Interviewer: The target is zebrafish TBCC domain-containing protein 1: PPGSRLVLMSQVCKQTLAKDSEKLNDVNIKLHRCSEAFIYLLSPLWSVTLDKCRNSTLVLGPVRTSVHIQSCENVRVVCVAGRLTIGGSFNCTIHSLTPTRPLLLPGNASLTLGPFHTQYPTLEDHMASAGLAVVPNLWNQPLLFGV

The starting antibody Fv, numbered sequentially along each chain, is: VH: QVQLVQSGAEVKKPGASVKVSCKASGYTFTRYAMNWMRQAPGQGLEWMGWINPILGITTYADKFQGRVTFTLDTSISTAYMELSRLRSDDTAVYYCARDYGFTWEFDYWGQGTLVTVSS VL: DVVMTQSPLSLPVTLGQPASISCRSSQSLVHSDGNTYLHWYLQKPGQSPQLLIYKVSNRDSGVPDRFSGSGSGTDFTLKISRVEAEDVGVYYCMQGTYYPYTFGQGTKLEIK

Folding the sequences together gives this model.
């Protein structure tokens, strides 16, 4: 069933990891302690957590529920997501399309938010399957909690 | 038929810049990354970096960071490599090569562009 | 950086005889996705490099079956079962697992 599986990608370093397989459809992804990496997960996903990643670039297919970015440094994330939450992160750049206001938790510094700017051939089909095909983009309306 | 056709040879003085073009045909330009390599006379191959047209992201080998810029013009299916502050040891044949998916298999290469840096 | 070391650097071969080229990496080339991104290229005199073998043992389209690749981890081999005149050139191994991507020094194959 959708959202029932977790795929952990830990300590991907100095590599490009690219997956566009239907095997990743509707899975939860955790990226943990990745560094100096380029990671492309070009499938419709259920949720994504980035934890303790640094000096990396993440390009995600549409994420039905949420993208959580926590304790990251010098990371660029490109995503379409239902919700976006960022905490404890330094010098990160997030380009997003999200119909909810990005939630900024304590511990962030030097964050840059921008609009989603990426295209790949099956993107529109993936957005439809994630329920994000025709939604407003609130990338520039963040909410600050606990600051 | 996949083809990568590069611009012609260049002679430059130290301190100048050079911009090499790589025009692609025979495939969907935006589906493949473009890599750049160089080969000094009598030497082996050296990877300079890549640009992904579908994602707009560049990666430069550390040795070239700060001196090289990769760009694209997708309307004419052309990739560009610009190398600045040229030195005599930048004399080389510069190649563009297509990356087959995200597997770093350079399945088609341009014909090469000789850049000569001399005073 | 991953250092790729080829041997021999010069390989004179009699037509019709086998040839073997070794490539060793300074660290394992097994990617986090389980693949090994070790590739072989041939650069014929006056030409651009051309892909021969990708991911250790897979022949690129149009490459004769006299070419085969093998190996794992850090040790890899390219074999030519019977050398033909058109096989003359410089052979490079290359790793695409870790940035920066790196090539071996090249092995010049000549007909003696």
């Amino acid at each position: 069933p959708p959202g029932s599986r977790l795929v952990l990608m830990s300590q991907v370093c100095k590599q490009t990891l690219a997956k566009d397989s239907e095997k990743l459809n509707d899975v939860n992804i955790k990226l943990h302690r990745c560094s100096e990496a380029f990671i492309y997960l070009l499938s419709p996903l259920w949720s994504v957590t980035l934890d303790k990643c640094r000096n990396s670039t993440l390009v995600l297919g549409p994420v039905r529920t949420s993208v959580h970015i926590q304790s990251c440094e010098n990371v660029r994330v490109v995503c379409v997501a239902g919700r976006l939450t960022i905490g404890g992160s330094f010098n990160c750049t997030i380009h997003s399309l999200t119909p909810t206001r990005p939630l900024l938790l304590p511990g962030n510094a030097s964050l840059t938010l921008g609009p989603f700017h990426t295209q790949y051939p099956t993107l529109e089909d993936h957005m439809a399957s994630a329920g994000l095909a025709v939604v407003p983009n609130l990338w520039n309306q963040p909410l600050l909690f606990g600051v | 038929q996949v083809q990568l056709v590069q611009s012609g040879a260049e002679v430059k003085k130290p301190g100048a810049s050079v911009k090499v073009s790589c025009k692609a045909s025979g495939y969907t330009f935006t589906r493949y990354a473009m890599n750049w390599m160089r080969q000094a006379p009598g030497q082996g191959l050296e990877w300079m970096g890549w640009i992904n047209p579908i994602l707009g992201i560049t990666t430069y080998a550390d040795k070239f960071q700060g001196r090289v810029t990769f760009t694209l013009d997708t309307s004419i299916s052309t990739a560009y490599m610009e190398l600045s502050r040229l030195r005599s040891d930048d004399t080389a044949v510069y190649y563009c090569a297509r990356d087959y998916g995200f597997t770093w298999e350079f399945d088609y290469w341009g014909q090469g562009t000789l850049v000569t840096v001399s005073s | 950086d991953v250092v790729m070391t080829q041997s021999p650097l010069s390989l004179p071969v009699t037509l019709g005889q086998p040839a073997s080229i070794s490539c060793r990496s300074s660290q394992s080339l097994v990617h986090s996705d389980g693949n090994t991104y070790l590739h072989w290229y041939l650069q014929k005199p006056g030409q651009s490099p051309q892909l021969l073998i990708y991911k250790v043992s897979n022949r690129d389209s149009g490459v004769p079956d006299r070419f085969s690749g093998s190996g794992s981890g850090t040790d890899f081999t390219l074999k030519i079962s019977r050398v033909e005149a058109e096989d003359v050139g410089v052979y490079y191994c290359m790793q695409g697992t870790y940035y920066p991507y790196t090539f071996g020094q090249g092995t010049k194959l000549e007909i003696k």

Where does it sit?

Designer: All structures and outcomes here are computed, not measured. Light-chain H31, S32, Y98 and Y99 meet the target's K14 to L17 stretch, where heavy-chain W104 also touches T16. Heavy-chain W50, I57, T59 and F102 cover target F38 and Y40, while heavy-chain R31 reaches target P121.

Interviewer: Should I expect heavy-chain N to S at position 52 and L to F at 55 to boost binding?

Designer: No, expect no real change. The larger F55 rests against target V59 and T118, while S52 gives up a faint contact with target Y40. The starting design remains the incumbent.

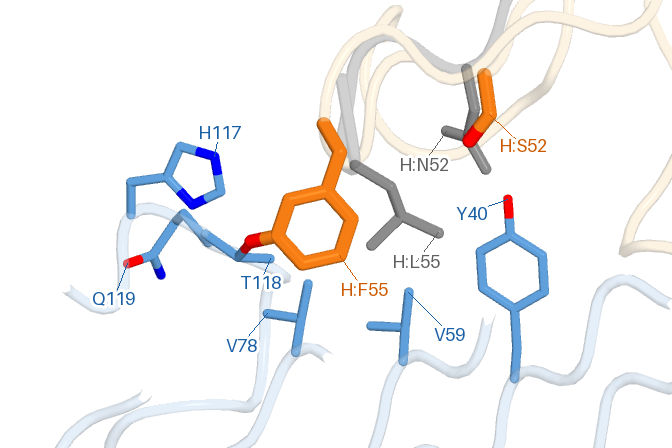
Heavy-chain N to S at 52 and L to F at 55 near target Y40, V59 and T118, with old side chains gray, new ones orange and target residues blue. Dashes in these pictures mark polar contacts in a single prediction; the discussion ignores those that don't recur across predictions.

Interviewer: Consider heavy-chain I to E at position 57 and T to A at 58. Do they raise, lower or preserve binding?

Designer: They preserve it, by prediction. E57 trades isoleucine's packing on target F38 for a salt bridge with target R76, and position 58 has little contact to lose. Gains and losses may cancel; neither mutation is kept.

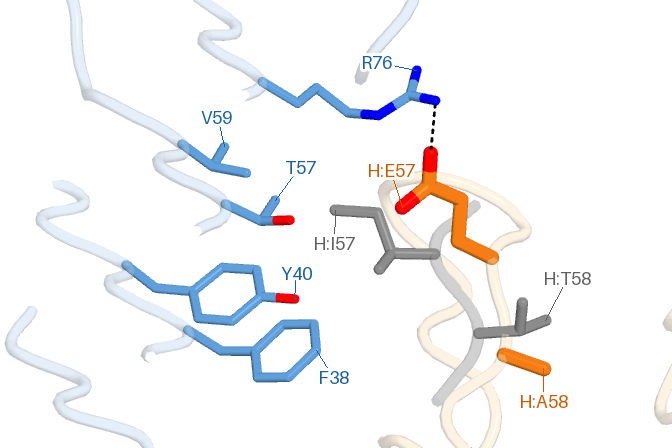
Heavy-chain I to E at 57 and T to A at 58, with target F38 and R76.

Interviewer: Will the target be bound less tightly after light-chain H to N at position 31 and S to Q at 32?

Designer: Yes, far less tightly, the prediction says. In the incumbent, which stays, H31 lies against target Q15 and L17 and hydrogen-bonds to the T16 backbone, while S32 bonds to target Q15. The variant cannot be placed reliably, so disruption of that network is only an inference.

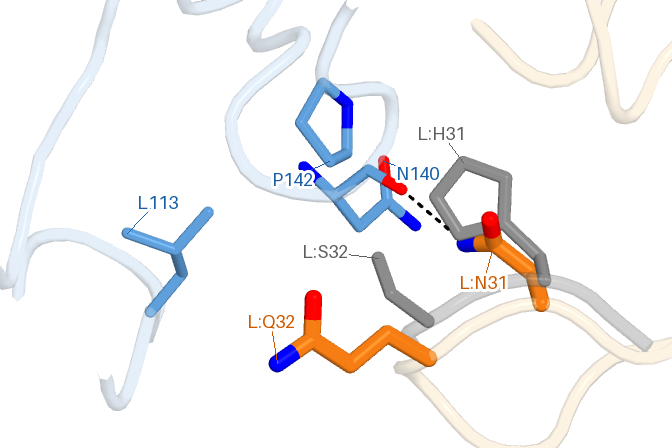
Light-chain H to N at 31 and S to Q at 32, with the old binder overlaid on the new pose near target L113, N140 and P142.

Interviewer: Could heavy-chain N to S at position 52, L to F at 55 and T to K at 103 cost some grip?

Designer: No, the modelled grip tightens, making this the incumbent. F55 contacts target V59, V78 and T118. The first two mutations were neutral together, which points to K103, though neither it nor the old threonine steadily touches the target. The contacts leave its benefit unexplained.

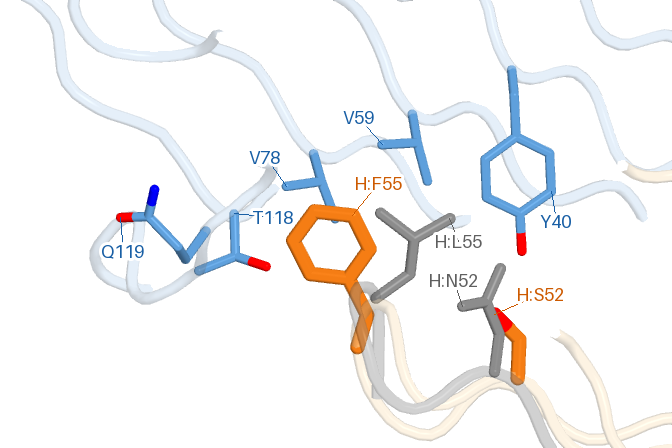
Heavy-chain N to S at 52 and L to F at 55, with target V59, V78 and T118.

Interviewer: Might the variant with heavy-chain G to R at position 101 and K to T at 103 bind more poorly?

Designer: Yes, much poorer binding is expected, and it is dropped. Neither position had a steady contact, and no dependable pose emerges. Since T103 was tolerated earlier, I suspect the loop needs glycine's small size or flexibility at 101.

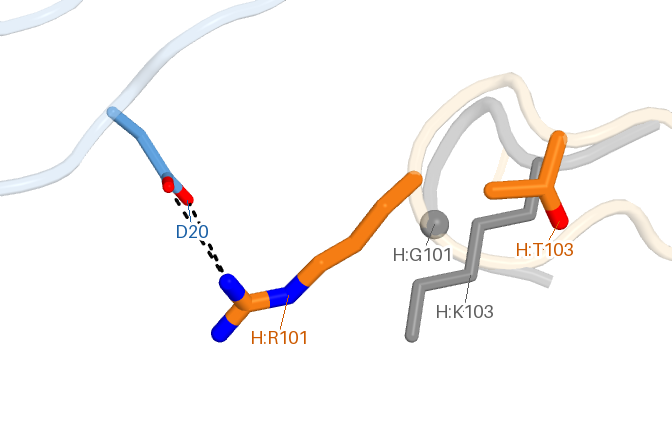
Heavy-chain G to R at 101 and K to T at 103, with target D20.

Interviewer: Should I expect a boost from heavy-chain K to T at position 103, with light-chain S to T at 32 and Y to W at 101?

Designer: No, expect a decline, so the incumbent stands. T32 keeps the hydrogen bond to target Q15 and adds contact with V12; either ring at 101 only grazes target T16. Losing K103 may be responsible, but it isn't isolated here.

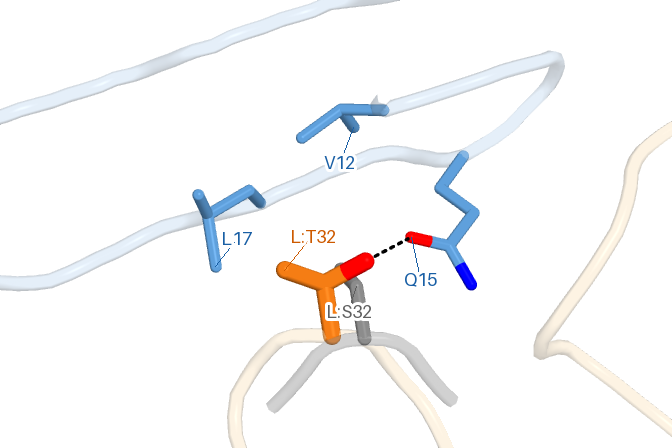
Light-chain S to T at 32, with target V12 and Q15.

Interviewer: Consider heavy-chain I to T at position 57, T to E at 58 and T to K at 59, plus light-chain D to E at 33 and N to K at 35. Does binding rise, fall or hold?

Designer: Predicted binding rises, and all five carry forward. Heavy-chain T57 exchanges packing on target F38 and T57 for a hydrogen bond to Y40, plausibly a good use of a small hydroxyl. Heavy-chain K59 maintains contact with target F38, which position 58 still just brushes. The longer light-chain E33 settles against target L17, while light-chain K35 stays clear. No single mutation can claim the gain.

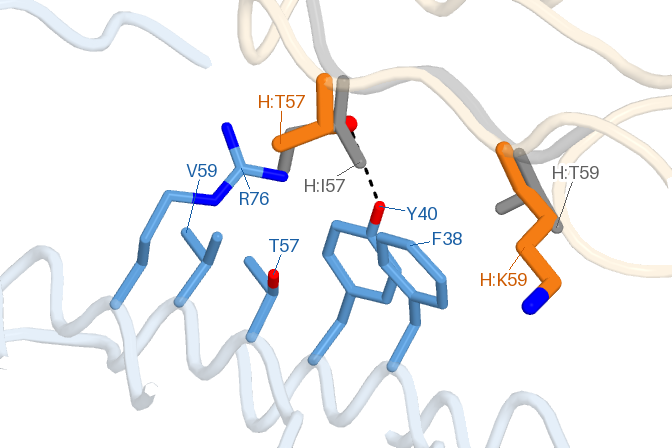
Heavy-chain I to T at 57 and T to K at 59, with target F38 and Y40.

Interviewer: Will the target be held less tightly after light-chain E to D at position 33 and Y to W at 37?

Designer: No, about equally tightly in the prediction. The shorter D33 nearly loses target L17, and neither ring at 37 engages. Heavy-chain F55 shifts from target Y40, L42 and V59 to V78, H95 and H117, perhaps an even exchange. The incumbent stays.

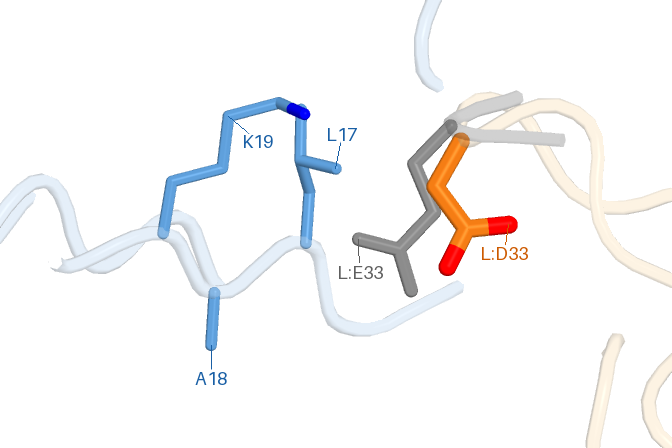
Light-chain E to D at 33, with target L17, A18 and K19.

Interviewer: Could heavy-chain E to Y at position 105, with light-chain E to D at 33, loosen the grip?

Designer: No, the computed grip stays much as before. Position 105 has no steady contact either way, and D33 only skims target L17 and K19. Light-chain T97 gains a backbone hydrogen bond to target Q15, but heavy-chain F55 loses target T118. Neither mutation is retained.

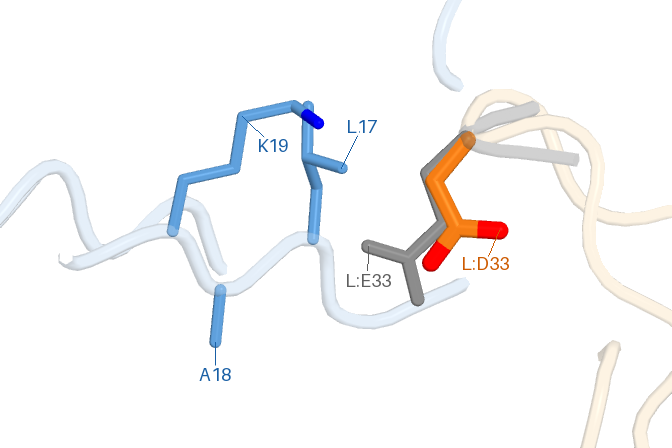
Light-chain E to D at 33, beside target L17 and K19.

Interviewer: Might heavy-chain F to W at position 55, with light-chain H to L at 31 and Y to H at 101, give poorer binding?

Designer: Yes, far poorer binding is expected, with no trustworthy pose, so the incumbent holds. Tryptophan may crowd the patch F55 occupies, and leucine cannot make histidine's side-chain hydrogen bonds. Y101 had only marginal contact. Both variants replacing H31 so far fare badly, though neither changes it alone.

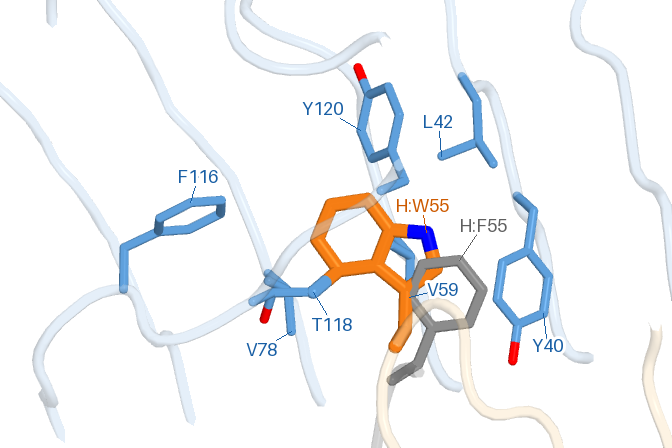
Heavy-chain F to W at 55, with target Y40, L42, V59 and T118.

Interviewer: Should I expect heavy-chain A to V at position 33, with light-chain E to D at 33 and N to K at 58, to boost binding?

Designer: Yes, a boost is predicted, giving a new incumbent. Neither V33 nor K58 gains a steady contact, D33 eases off target L17, and light-chain T97 bonds to target Q15. That bond also appeared in a neutral variant, so the contacts don't explain the improvement. Valine might help by bracing the loops.

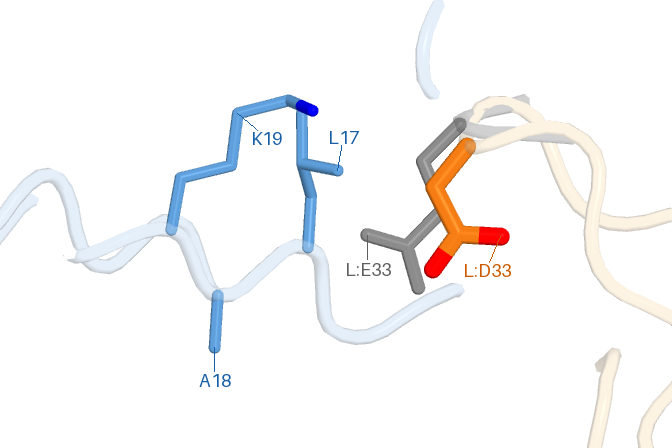
Light-chain E to D at 33, near target L17 and K19.

Interviewer: Consider heavy-chain I to F at position 54 and light-chain Y to L at 98. Do they raise, lower or preserve binding?

Designer: They lower predicted binding and are discarded. F54 keeps target Y120 and adds P121, but L98 hardly reaches target Q15, where tyrosine packed, and light-chain T97 loses its bond. The broad ring at 98 may matter more than the added contact.

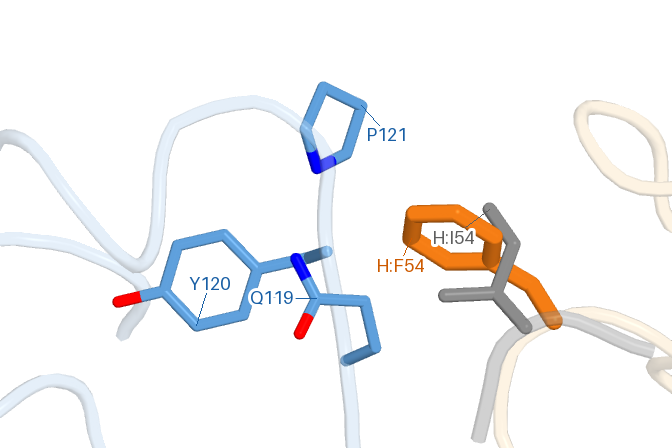
Heavy-chain I to F at 54, with target Y120 and P121.

Interviewer: Will the target be bound less tightly after light-chain S to E at position 32?

Designer: Yes, less tightly, as modelled, so serine stays. Glutamate leans on target V12 and bonds to Q15 through backbone instead. A long, charged side chain probably fits here less well than a small hydroxyl.

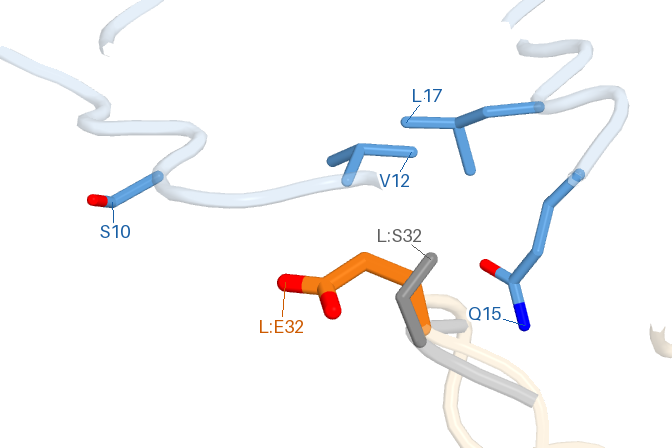
Light-chain S to E at 32, with target V12 and Q15.

Interviewer: Could heavy-chain K to R at position 103 and light-chain K to N at 58 cost some grip?

Designer: No, the expected grip is similar, and the incumbent remains. Neither position steadily contacts the target before or after. Arginine preserves the positive charge at 103, and K58 seems dispensable.

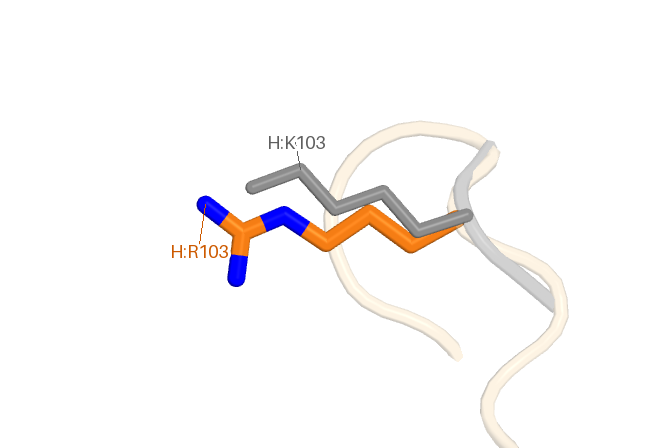
Heavy-chain K to R at 103, with no target residue near enough to draw.

Interviewer: Which design comes out best?

Designer: The one that introduced heavy-chain V33. It is predicted to bind far better than the start, with moderate confidence in its interface: VH: QVQLVQSGAEVKKPGASVKVSCKASGYTFTRYVMNWMRQAPGQGLEWMGWISPIFGTEKYADKFQGRVTFTLDTSISTAYMELSRLRSDDTAVYYCARDYGFKWEFDYWGQGTLVTVSS VL: DVVMTQSPLSLPVTLGQPASISCRSSQSLVHSDGKTYLHWYLQKPGQSPQLLIYKVSKRDSGVPDRFSGSGSGTDFTLKISRVEAEDVGVYYCMQGTYYPYTFGQGTKLEIK

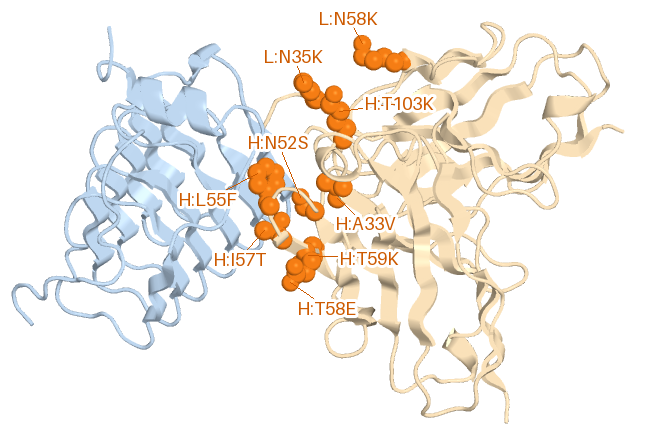
The final complex, with the target pale blue, the binder pale orange and side chains differing from the start as orange spheres.

Interviewer: What does this target want from a binder?

Designer: Along target K14 to L17, the predictions favor rings and hydrogen bonds: light-chain H31, a small S32, Y98 and Y99, plus heavy-chain F102 and W104. Around target F38, Y40 and V59, they favor heavy-chain aromatics at 50 and 55, with a hydroxyl at 57 and lysine at 59, though those two arrived in a group. Away from direct contact, they favor a positive heavy-chain 103 and possibly heavy-chain V33.

They disfavor glutamate at light-chain 32. Less certainly, because the mutations came in combinations, they warn against replacing light-chain H31 or Y98 and against enlarging heavy-chain G101 or F55.